Side-chain swaps in a minibinder against an archaeal VapC ribonuclease

The target is the ribonuclease VapC from Archaea.

Target sequence: MGVKICVDTDVIIEVLRGHEPAVGHIRELEEEGATFSTTSINVFELYYGALKSRKAEQNLNSVGKLLERLVILDFTAAVAERAGEILTELEAKGRAMALRDLFIGTTALVNGYTLLTRNVEHFKRIEGLKLLTVP

Starting binder sequence: HRLTFLEVLLEMAGDRDARNFIARTQFYFRLLSAPEEELDGEERARARRFVELFEKVQAGEGDDEDEEEMEELIRQ

Here is the predicted structure of the unmutated complex.
């Protein structure tokens, strides 16, 4: 079993736009046998967008096919507890973090996944989270 | 025979509407979650304009120019 990769929505967007470094990076990870996941927060974003799109039925089908290729990491009570601890620690240092990023990053952290994202500077605030970036 | 994760993504990439809805939605939720103190005046104006367009298109009232403007605002 290969490396465990949690894919953030921003990387999905870059692949959809044909950004070759992002496409190449995903290809390399697949060839190495990576396990791909995303979080239930990202799932919400994908389904909400599809439901509000012009071709909702078609886009819902596409999201469904995409999610069949991903392990879905749930936002559990354990993740929520850890997220509360992380946010409290950040506030003690005078730092902020958008709840979306906090929940996604903490979900990846608790489940032992490396987060693949374009927003490494925000996610670096989560101590212990393994990060890979896409240029 | 079964499509891989990347192959499914590349299939979706062939559809402009699929590309657009994901980017718009992520950007919308990032704007809603951003602390107001972290936005300067230009960023606030951009955010307001994007939300206005997003909601117009969501209501079925947008045109191609509105959609293109949303794409430009995301790229900024």
């Amino acid at each position: 079993m290969g490396v465990k990769i949690c894919v953030d929505t921003d990387v999905i967007i870059e692949v959809l736009r044909g950004h070759e470094p992002a496409v190449g990076h995903i290809r390399e990870l697949e060839e190495e046998g990576a396990t791909f996941s995303t979080t239930s927060i990202n799932v919400f974003e994908l389904y909400y967008g599809a439901l509000k799109s012009r071709k909702a039925e078609q886009n819902l089908n596409s999201v469904g096919k995409l999610l069949e290729r991903l392990v879905i990491l749930d936002f559990t009570a354990a993740v929520a507890e850890r997220a509360g601890e992380i946010l409290t620690e950040l506030e003690a240092k005078g730092r902020a973090m958008a709840l979306r990023d906090l929940f996604i990053g903490t979900t990846a952290l608790v489940n032992g996944y490396t987060l693949l994202t374009r927003n490494v500077e925000h996610f670096k605030r989560i101590e212990g989270l393994k990060l890979l970036t896409v240029p | 025979h079964r499509l891989t994760f990347l192959e499914v993504l590349l299939e979706m990439a062939g559809d402009r509407d699929a590309r657009n809805f994901i980017a718009r939605t992520q950007f919308y939720f990032r704007l809603l979650s951003a602390p107001e103190e972290e936005l300067d005046g230009e960023e606030r104006a951009r955010a307001r304009r994007f939300v206005e367009l997003f909601e117009k298109v969501q209501a079925g009232e947008g045109d191609d120019e509105d959609e293109e403007e949303m794409e430009e605002l995301i790229r900024q």

Every structure and every change in binding described here comes from computation, not from measurement.

If the swaps Asp15 to Thr, Asp17 to Leu and Ser33 to Ile are engineered into the starting binder, the target is predicted to find it a far looser partner. Originally, Asp15 and Asp17 hydrogen-bond to the target's Gln58 and Asn59, while Ser33 has no lasting contact. The variant cannot be placed reliably on the target. Losing both polar anchors is a plausible cause, though the three swaps cannot be separated. The starting design remains the parent, the best design so far, on which the next step builds.

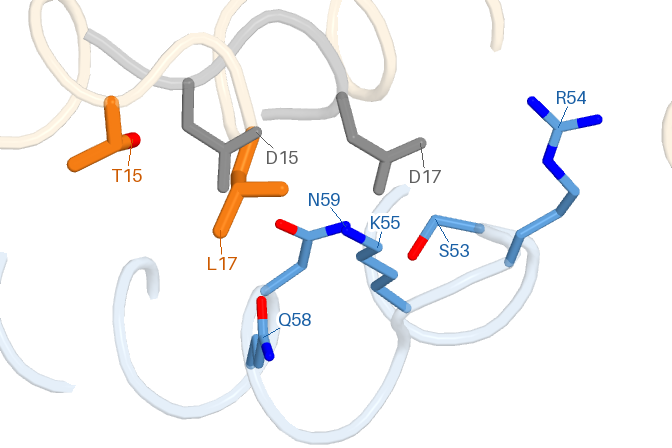
Asp17 to Leu and Asp15 to Thr near the target's Lys55, Gln58 and Asn59, with old side chains in gray, new ones in orange and target residues in blue. In every panel, a dashed line is a polar contact in that particular model; the text follows the consensus of the predictions, so the two can differ.

Were the binder to take on Gln26 to Val and Gln58 to Thr, the predicted result would be an improvement in binding. In helix 2, Gln26 lies against the target's Asp10 and Ile13, and valine keeps only the Ile13 contact, a natural pairing of aliphatic groups. In helix 3, Thr58 meets the target's Lys52 as the glutamine did. Elsewhere, the binder's Glu38 gains a salt bridge to Arg125 and its Phe54 reaches Tyr48. Neither swap can claim the gain alone, and both pass into the new parent.

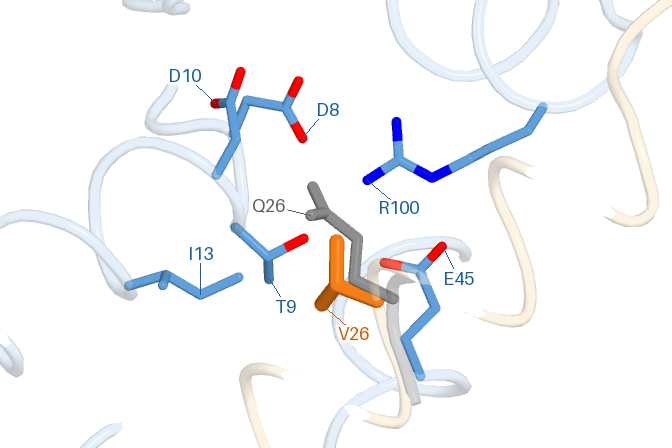
Gln26 to Val beside the target's Thr9, Asp10 and Ile13.

What happens to predicted binding with Arg30 to Asn is that it stays about level. This helix 2 arginine forms salt bridges with the target's Asp8, Asp10 and Asp101, but also sits near the like charge of Arg100. Asparagine gives up the bridges and hydrogen-bonds to Arg100 instead. Repulsion and the cost of stripping water from charged groups may cancel much of what the bridges offer. The parent keeps its arginine.

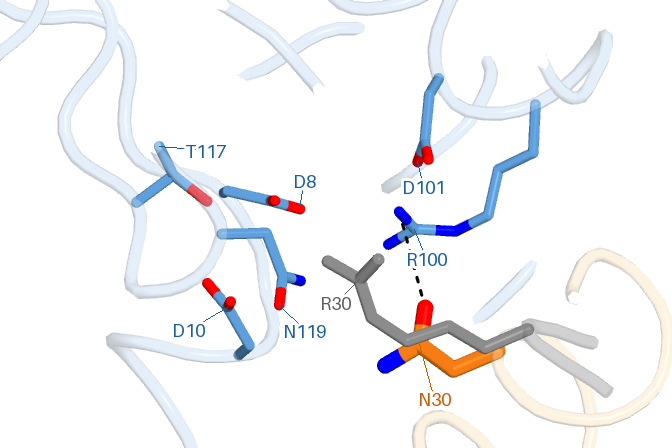
Arg30 to Asn among the target's Asp8, Asp10, Arg100 and Asp101.

The pair Arg2 to Ala and Arg19 to Leu is likely, relative to the parent, to be neutral for binding. In the opening loop, alanine removes a positive charge next to the target's Arg69, along with most of the contact there. In helix 2, Leu19 extends the arginine's contact with the target's Leu16 to Ile13 and Arg17, but the binder's Ile22 loses its own hold on Leu16. Gains and losses appear to balance, and neither swap is kept.

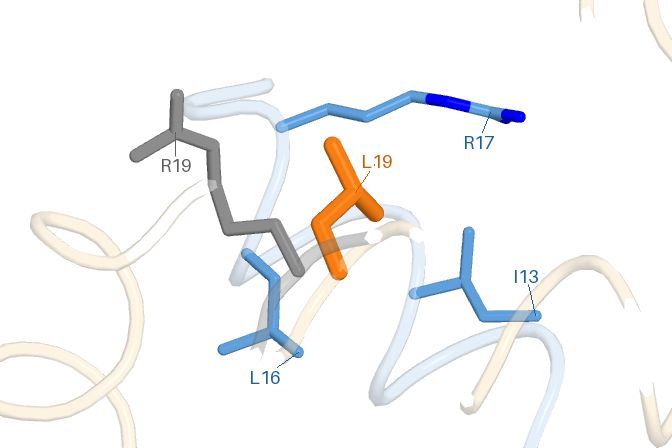
Arg19 to Leu next to the target's Ile13, Leu16 and Arg17.

The model says that Phe5 to Met with Thr58 to Asp weakens the interface. Phe5, at the start of helix 1, fills a largely hydrophobic pocket formed by the target's Val7, Ile26, Phe36, Leu66, Arg69 and Leu70. Methionine no longer reaches Val7 or Leu66. Asp58 forms a salt bridge with the target's Lys52, while the binder's Phe54 leaves Tyr48 and its Asp64 loses a bridge to Arg54. Either swap could be responsible, and the parent is unchanged.

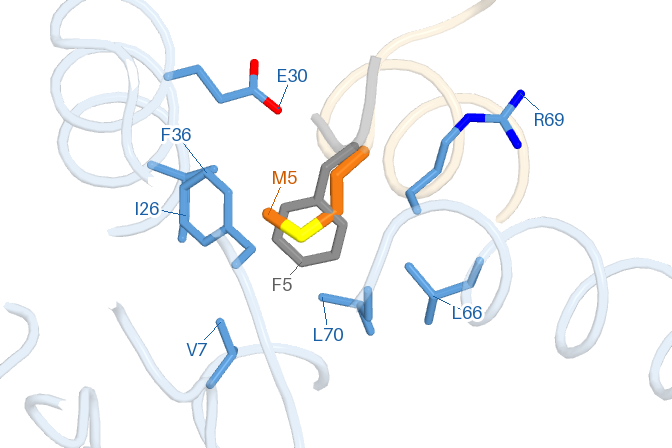
Phe5 to Met among the target's Val7, Ile26, Phe36, Leu66 and Leu70.

With Phe5 to Pro, Phe29 to Ile and Arg30 to Leu, predicted affinity stands far below the parent's. No dependable complex emerges, so only the old contacts offer clues. The backbone of Phe5 hydrogen-bonds to the target's Glu30, and proline has no amide hydrogen to donate. Phe29, in helix 2, covers the target's Phe44, Glu45 and Tyr48, a surface that isoleucine may fit poorly. Leucine also removes the salt bridges of Arg30. The blame cannot be divided, and all three swaps are dropped.

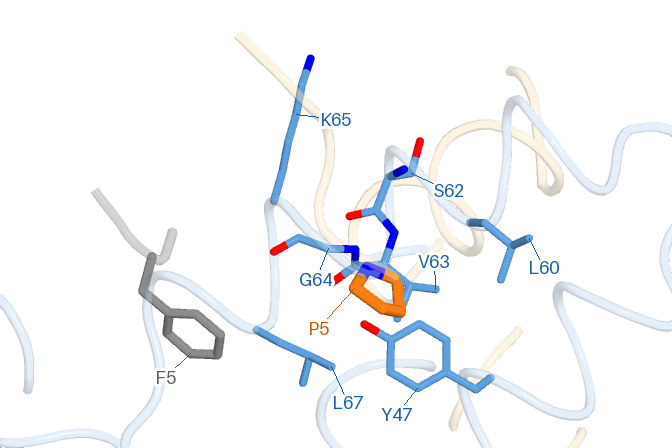
Phe5 to Pro, with the variant laid onto the earlier design's pose and the target's Tyr47, Ser62, Val63 and Lys65 drawn.

If Ile22 to Val is built into the parent, the target is expected to find it a tighter partner. Ile22, in helix 2, touches the target's Ile13, Leu16 and Leu46. Valine, shorter by one carbon, keeps Ile13 and Leu16, while the binder's Met12 newly reaches Leu16 and its Tyr28 reaches Tyr48. The smaller side chain may let the helix settle more comfortably, even though the binder's Glu38 loses its bridge to Arg125. Val22 is carried forward.

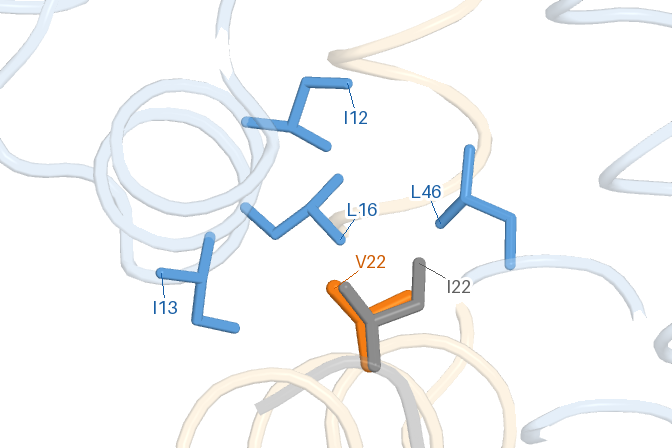
Ile22 to Val against the target's Ile12, Ile13, Leu16 and Leu46.

Were the binder to adopt Phe5 to Leu, the computed result would be essentially no change in binding. Leucine keeps the backbone hydrogen bond to the target's Glu30 and the contacts with Phe36, Arg69 and Leu70, but lets go of Val7, Ile26 and Leu66. The pocket apparently needs neither an aromatic ring nor complete filling. The parent retains Phe5.

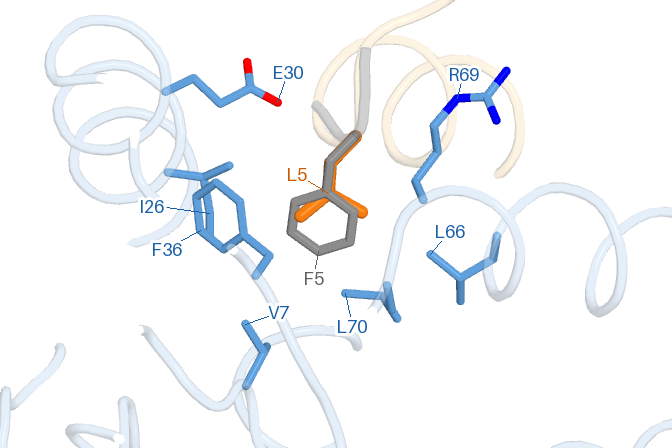
Phe5 to Leu near the target's Glu30, Phe36, Arg69 and Leu70.

What happens with Phe29 to His is that predicted binding goes down. Histidine still meets the target's Glu45 and Tyr48 but loses Phe44. Since this swap comes alone, it suggests that the aromatic patch prefers a full, nonpolar ring to a smaller, polar one. Phe29 stays.

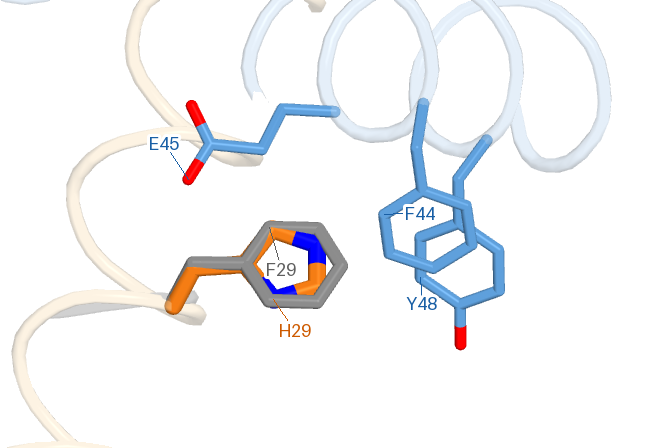
Phe29 to His beside the target's Phe44, Glu45 and Tyr48.

Leu6 to Phe is likely to be neutral for binding, compared with the parent. Both residues, in helix 1, rest on the target's Ile26 and Arg27 and make a backbone hydrogen bond to Glu30. The ring also reaches the target's Val23, so the site seems to have room for extra bulk without rewarding it. Leu6 is retained.

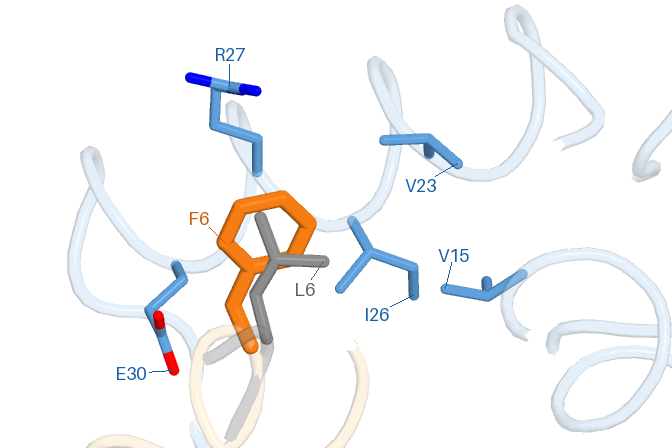
Leu6 to Phe near the target's Val23, Ile26, Arg27 and Glu30.

According to the model, Asp63 to Leu leaves the strength of the interface about the same. This loop aspartate only grazes the target's Arg54, and leucine makes no persistent contact. A position so peripheral probably has little to give or lose, and the swap is set aside.

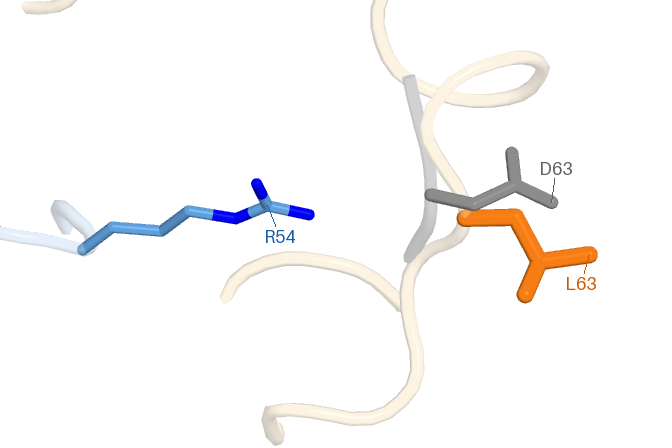
Asp63 to Leu with the target's Arg54.

For Arg19 to Pro, Phe29 to Met and Arg30 to Leu together, the predicted status is affinity greatly diminished. Pro19 still touches the target's Leu16 and adds Arg17, but it constrains the backbone near the start of helix 2, and the binder's nearby Asp17 loses its salt bridge to Lys55. Met29 holds the target's Phe44 but not Glu45 or Tyr48. Leu30 trades its salt bridges for contact with the target's Arg100. Losing the ring at 29 fits the histidine result, though this step cannot single it out. The parent stands.

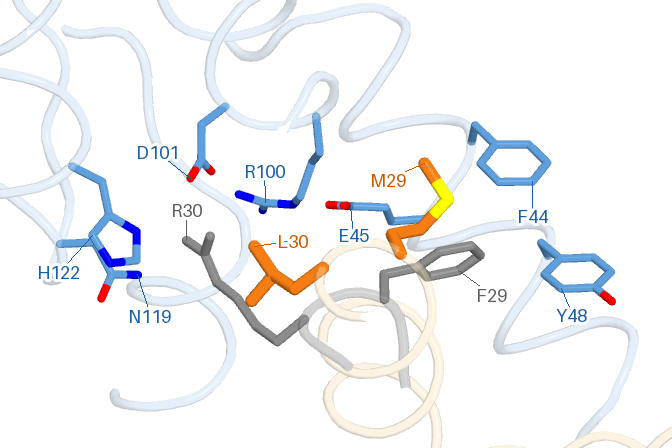
Arg30 to Leu and Phe29 to Met near the target's Phe44, Glu45, Tyr48 and Arg100.

If Val22 to Arg and Glu67 to Gln are introduced, the target is predicted to find the binder a much looser partner. The variant has no trustworthy placement. Val22 lies against the target's Ile13 and Leu16, where a long, charged side chain would probably be hard to bury. In helix 4, glutamine also removes the charge with which Glu67 pairs with the target's Arg54. Both changes could contribute, and neither is kept.

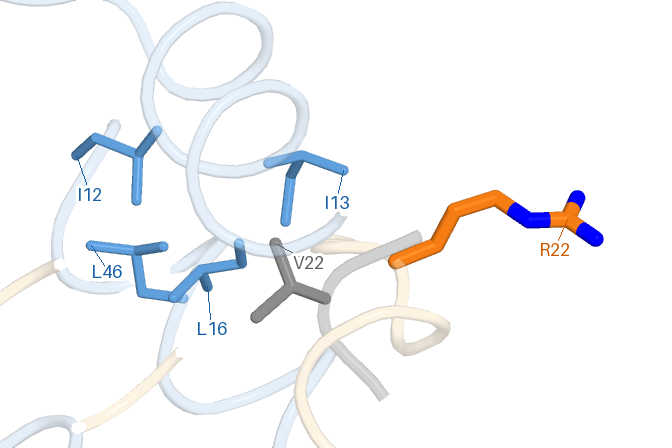
Val22 to Arg among the target's Ile12, Ile13, Leu16 and Leu46.

Were the binder to take on Thr4 to Lys and Phe5 to Asp, the expected result would be a large loss of binding. Again no convincing complex is found. Thr4, in the opening loop, hydrogen-bonds to the target's Glu30, and lysine could in principle pair with that acid. Aspartate at position 5, however, would bring a charge into the hydrophobic pocket, which makes it the likelier, though unproven, cause. Both swaps are discarded.

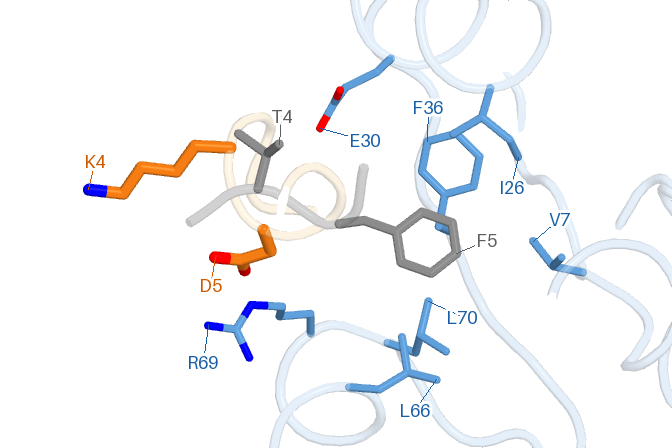
Phe5 to Asp and Thr4 to Lys near the target's Ile26, Glu30, Phe36 and Leu70.

What happens with Phe5 to Leu, Arg24 to Phe and Arg30 to Leu is that predicted binding goes up sharply. Leu5 sits as it did when tried alone. Arg24, in helix 2, has no stable contact, whereas Phe24 lies on the target's Tyr48, Gly49 and Lys52, where the missing side chain of glycine plausibly leaves room for a flat ring. Leu30 gives up the salt bridges and makes no regular contact. The binder's Thr25 gains a hydrogen bond to the backbone of Glu45, and its Glu38 recovers Arg125. Phe24 is the most appealing explanation, but it is not isolated. Leu30 also appears in two much poorer variants, so its effect there probably depends on, or is outweighed by, the accompanying swaps. All three enter the new parent.

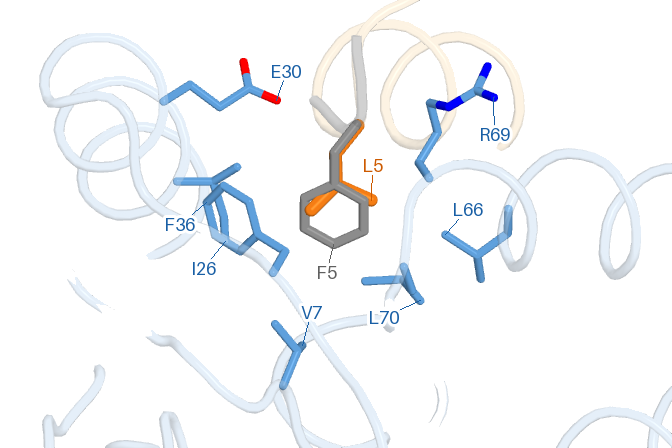
Phe5 to Leu among the target's Ile26, Glu30, Phe36, Arg69 and Leu70.

Phe24 to Trp is likely, relative to this parent, to be strongly detrimental to binding. Tryptophan keeps none of the contacts with the target's Tyr48, Gly49 and Lys52. The binder's Phe21 also loses Ala50 and Asn59, and its Asp17 exchanges the salt bridge with Lys55 for hydrogen bonds to the target's backbone. The larger ring seems not to fit and may displace this part of helix 2. Phe24 stays.

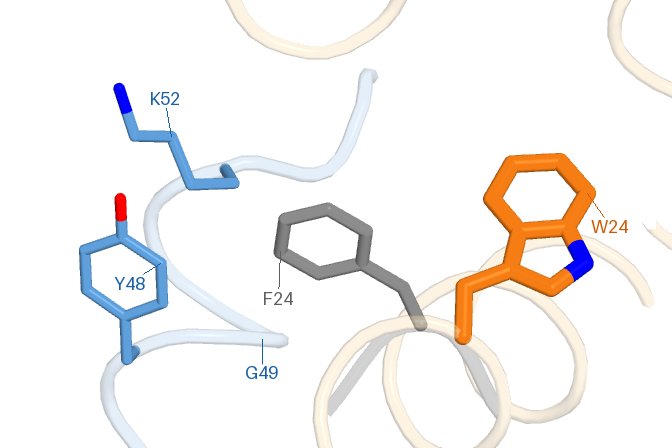
Phe24 to Trp beside the target's Tyr48, Gly49 and Lys52.

The best design overall carries Phe5 to Leu, Ile22 to Val, Arg24 to Phe, Gln26 to Val, Arg30 to Leu and Gln58 to Thr. It is predicted, with a confidently modelled interface, to bind far better than the starting design.

Final binder sequence: HRLTLLEVLLEMAGDRDARNFVAFTVFYFLLLSAPEEELDGEERARARRFVELFEKVTAGEGDDEDEEEMEELIRQ

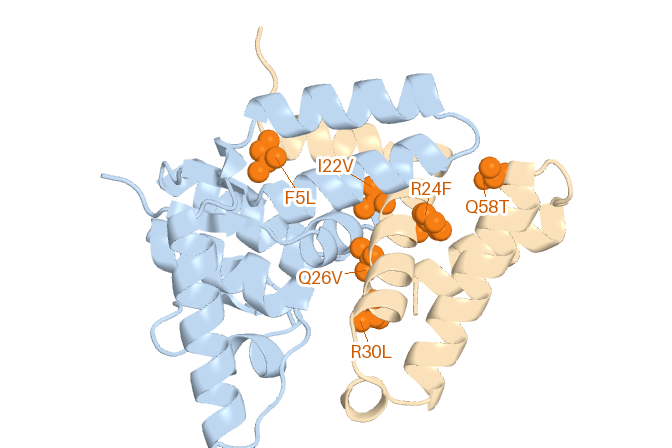
The whole final complex, with the target in pale blue, the binder in pale orange and the side chains that differ from the start as orange spheres.

The predictions favor a binder that meets this target with two largely nonpolar helical faces. On helix 1, position 5 suits leucine or phenylalanine, with a backbone free to hydrogen-bond to the target's Glu30. Position 6 accepts either residue, and the binder's Val8, Leu9 and Met12 cover the target's Leu66. On helix 2, compact valines at 22 and 26 face the target's Ile13, while phenylalanines at 21, 24 and 29 spread over the stretch from the target's Phe44 to Lys52. Single swaps give the clearest support to Val22, Phe24 and Phe29.

Around this core, the binder's Glu11, Asp17, Glu38 and Glu67 pair with the target's Lys65, Lys55, Arg125 and Arg54, although none is tested alone. The salt bridges from position 30 appear dispensable. The predictions argue against tryptophan at 24 and histidine at 29. Less directly, since these come with other swaps, they also discourage a charge at 5 or 22, proline at 5 or 19, and removal of the aspartates at 15 and 17.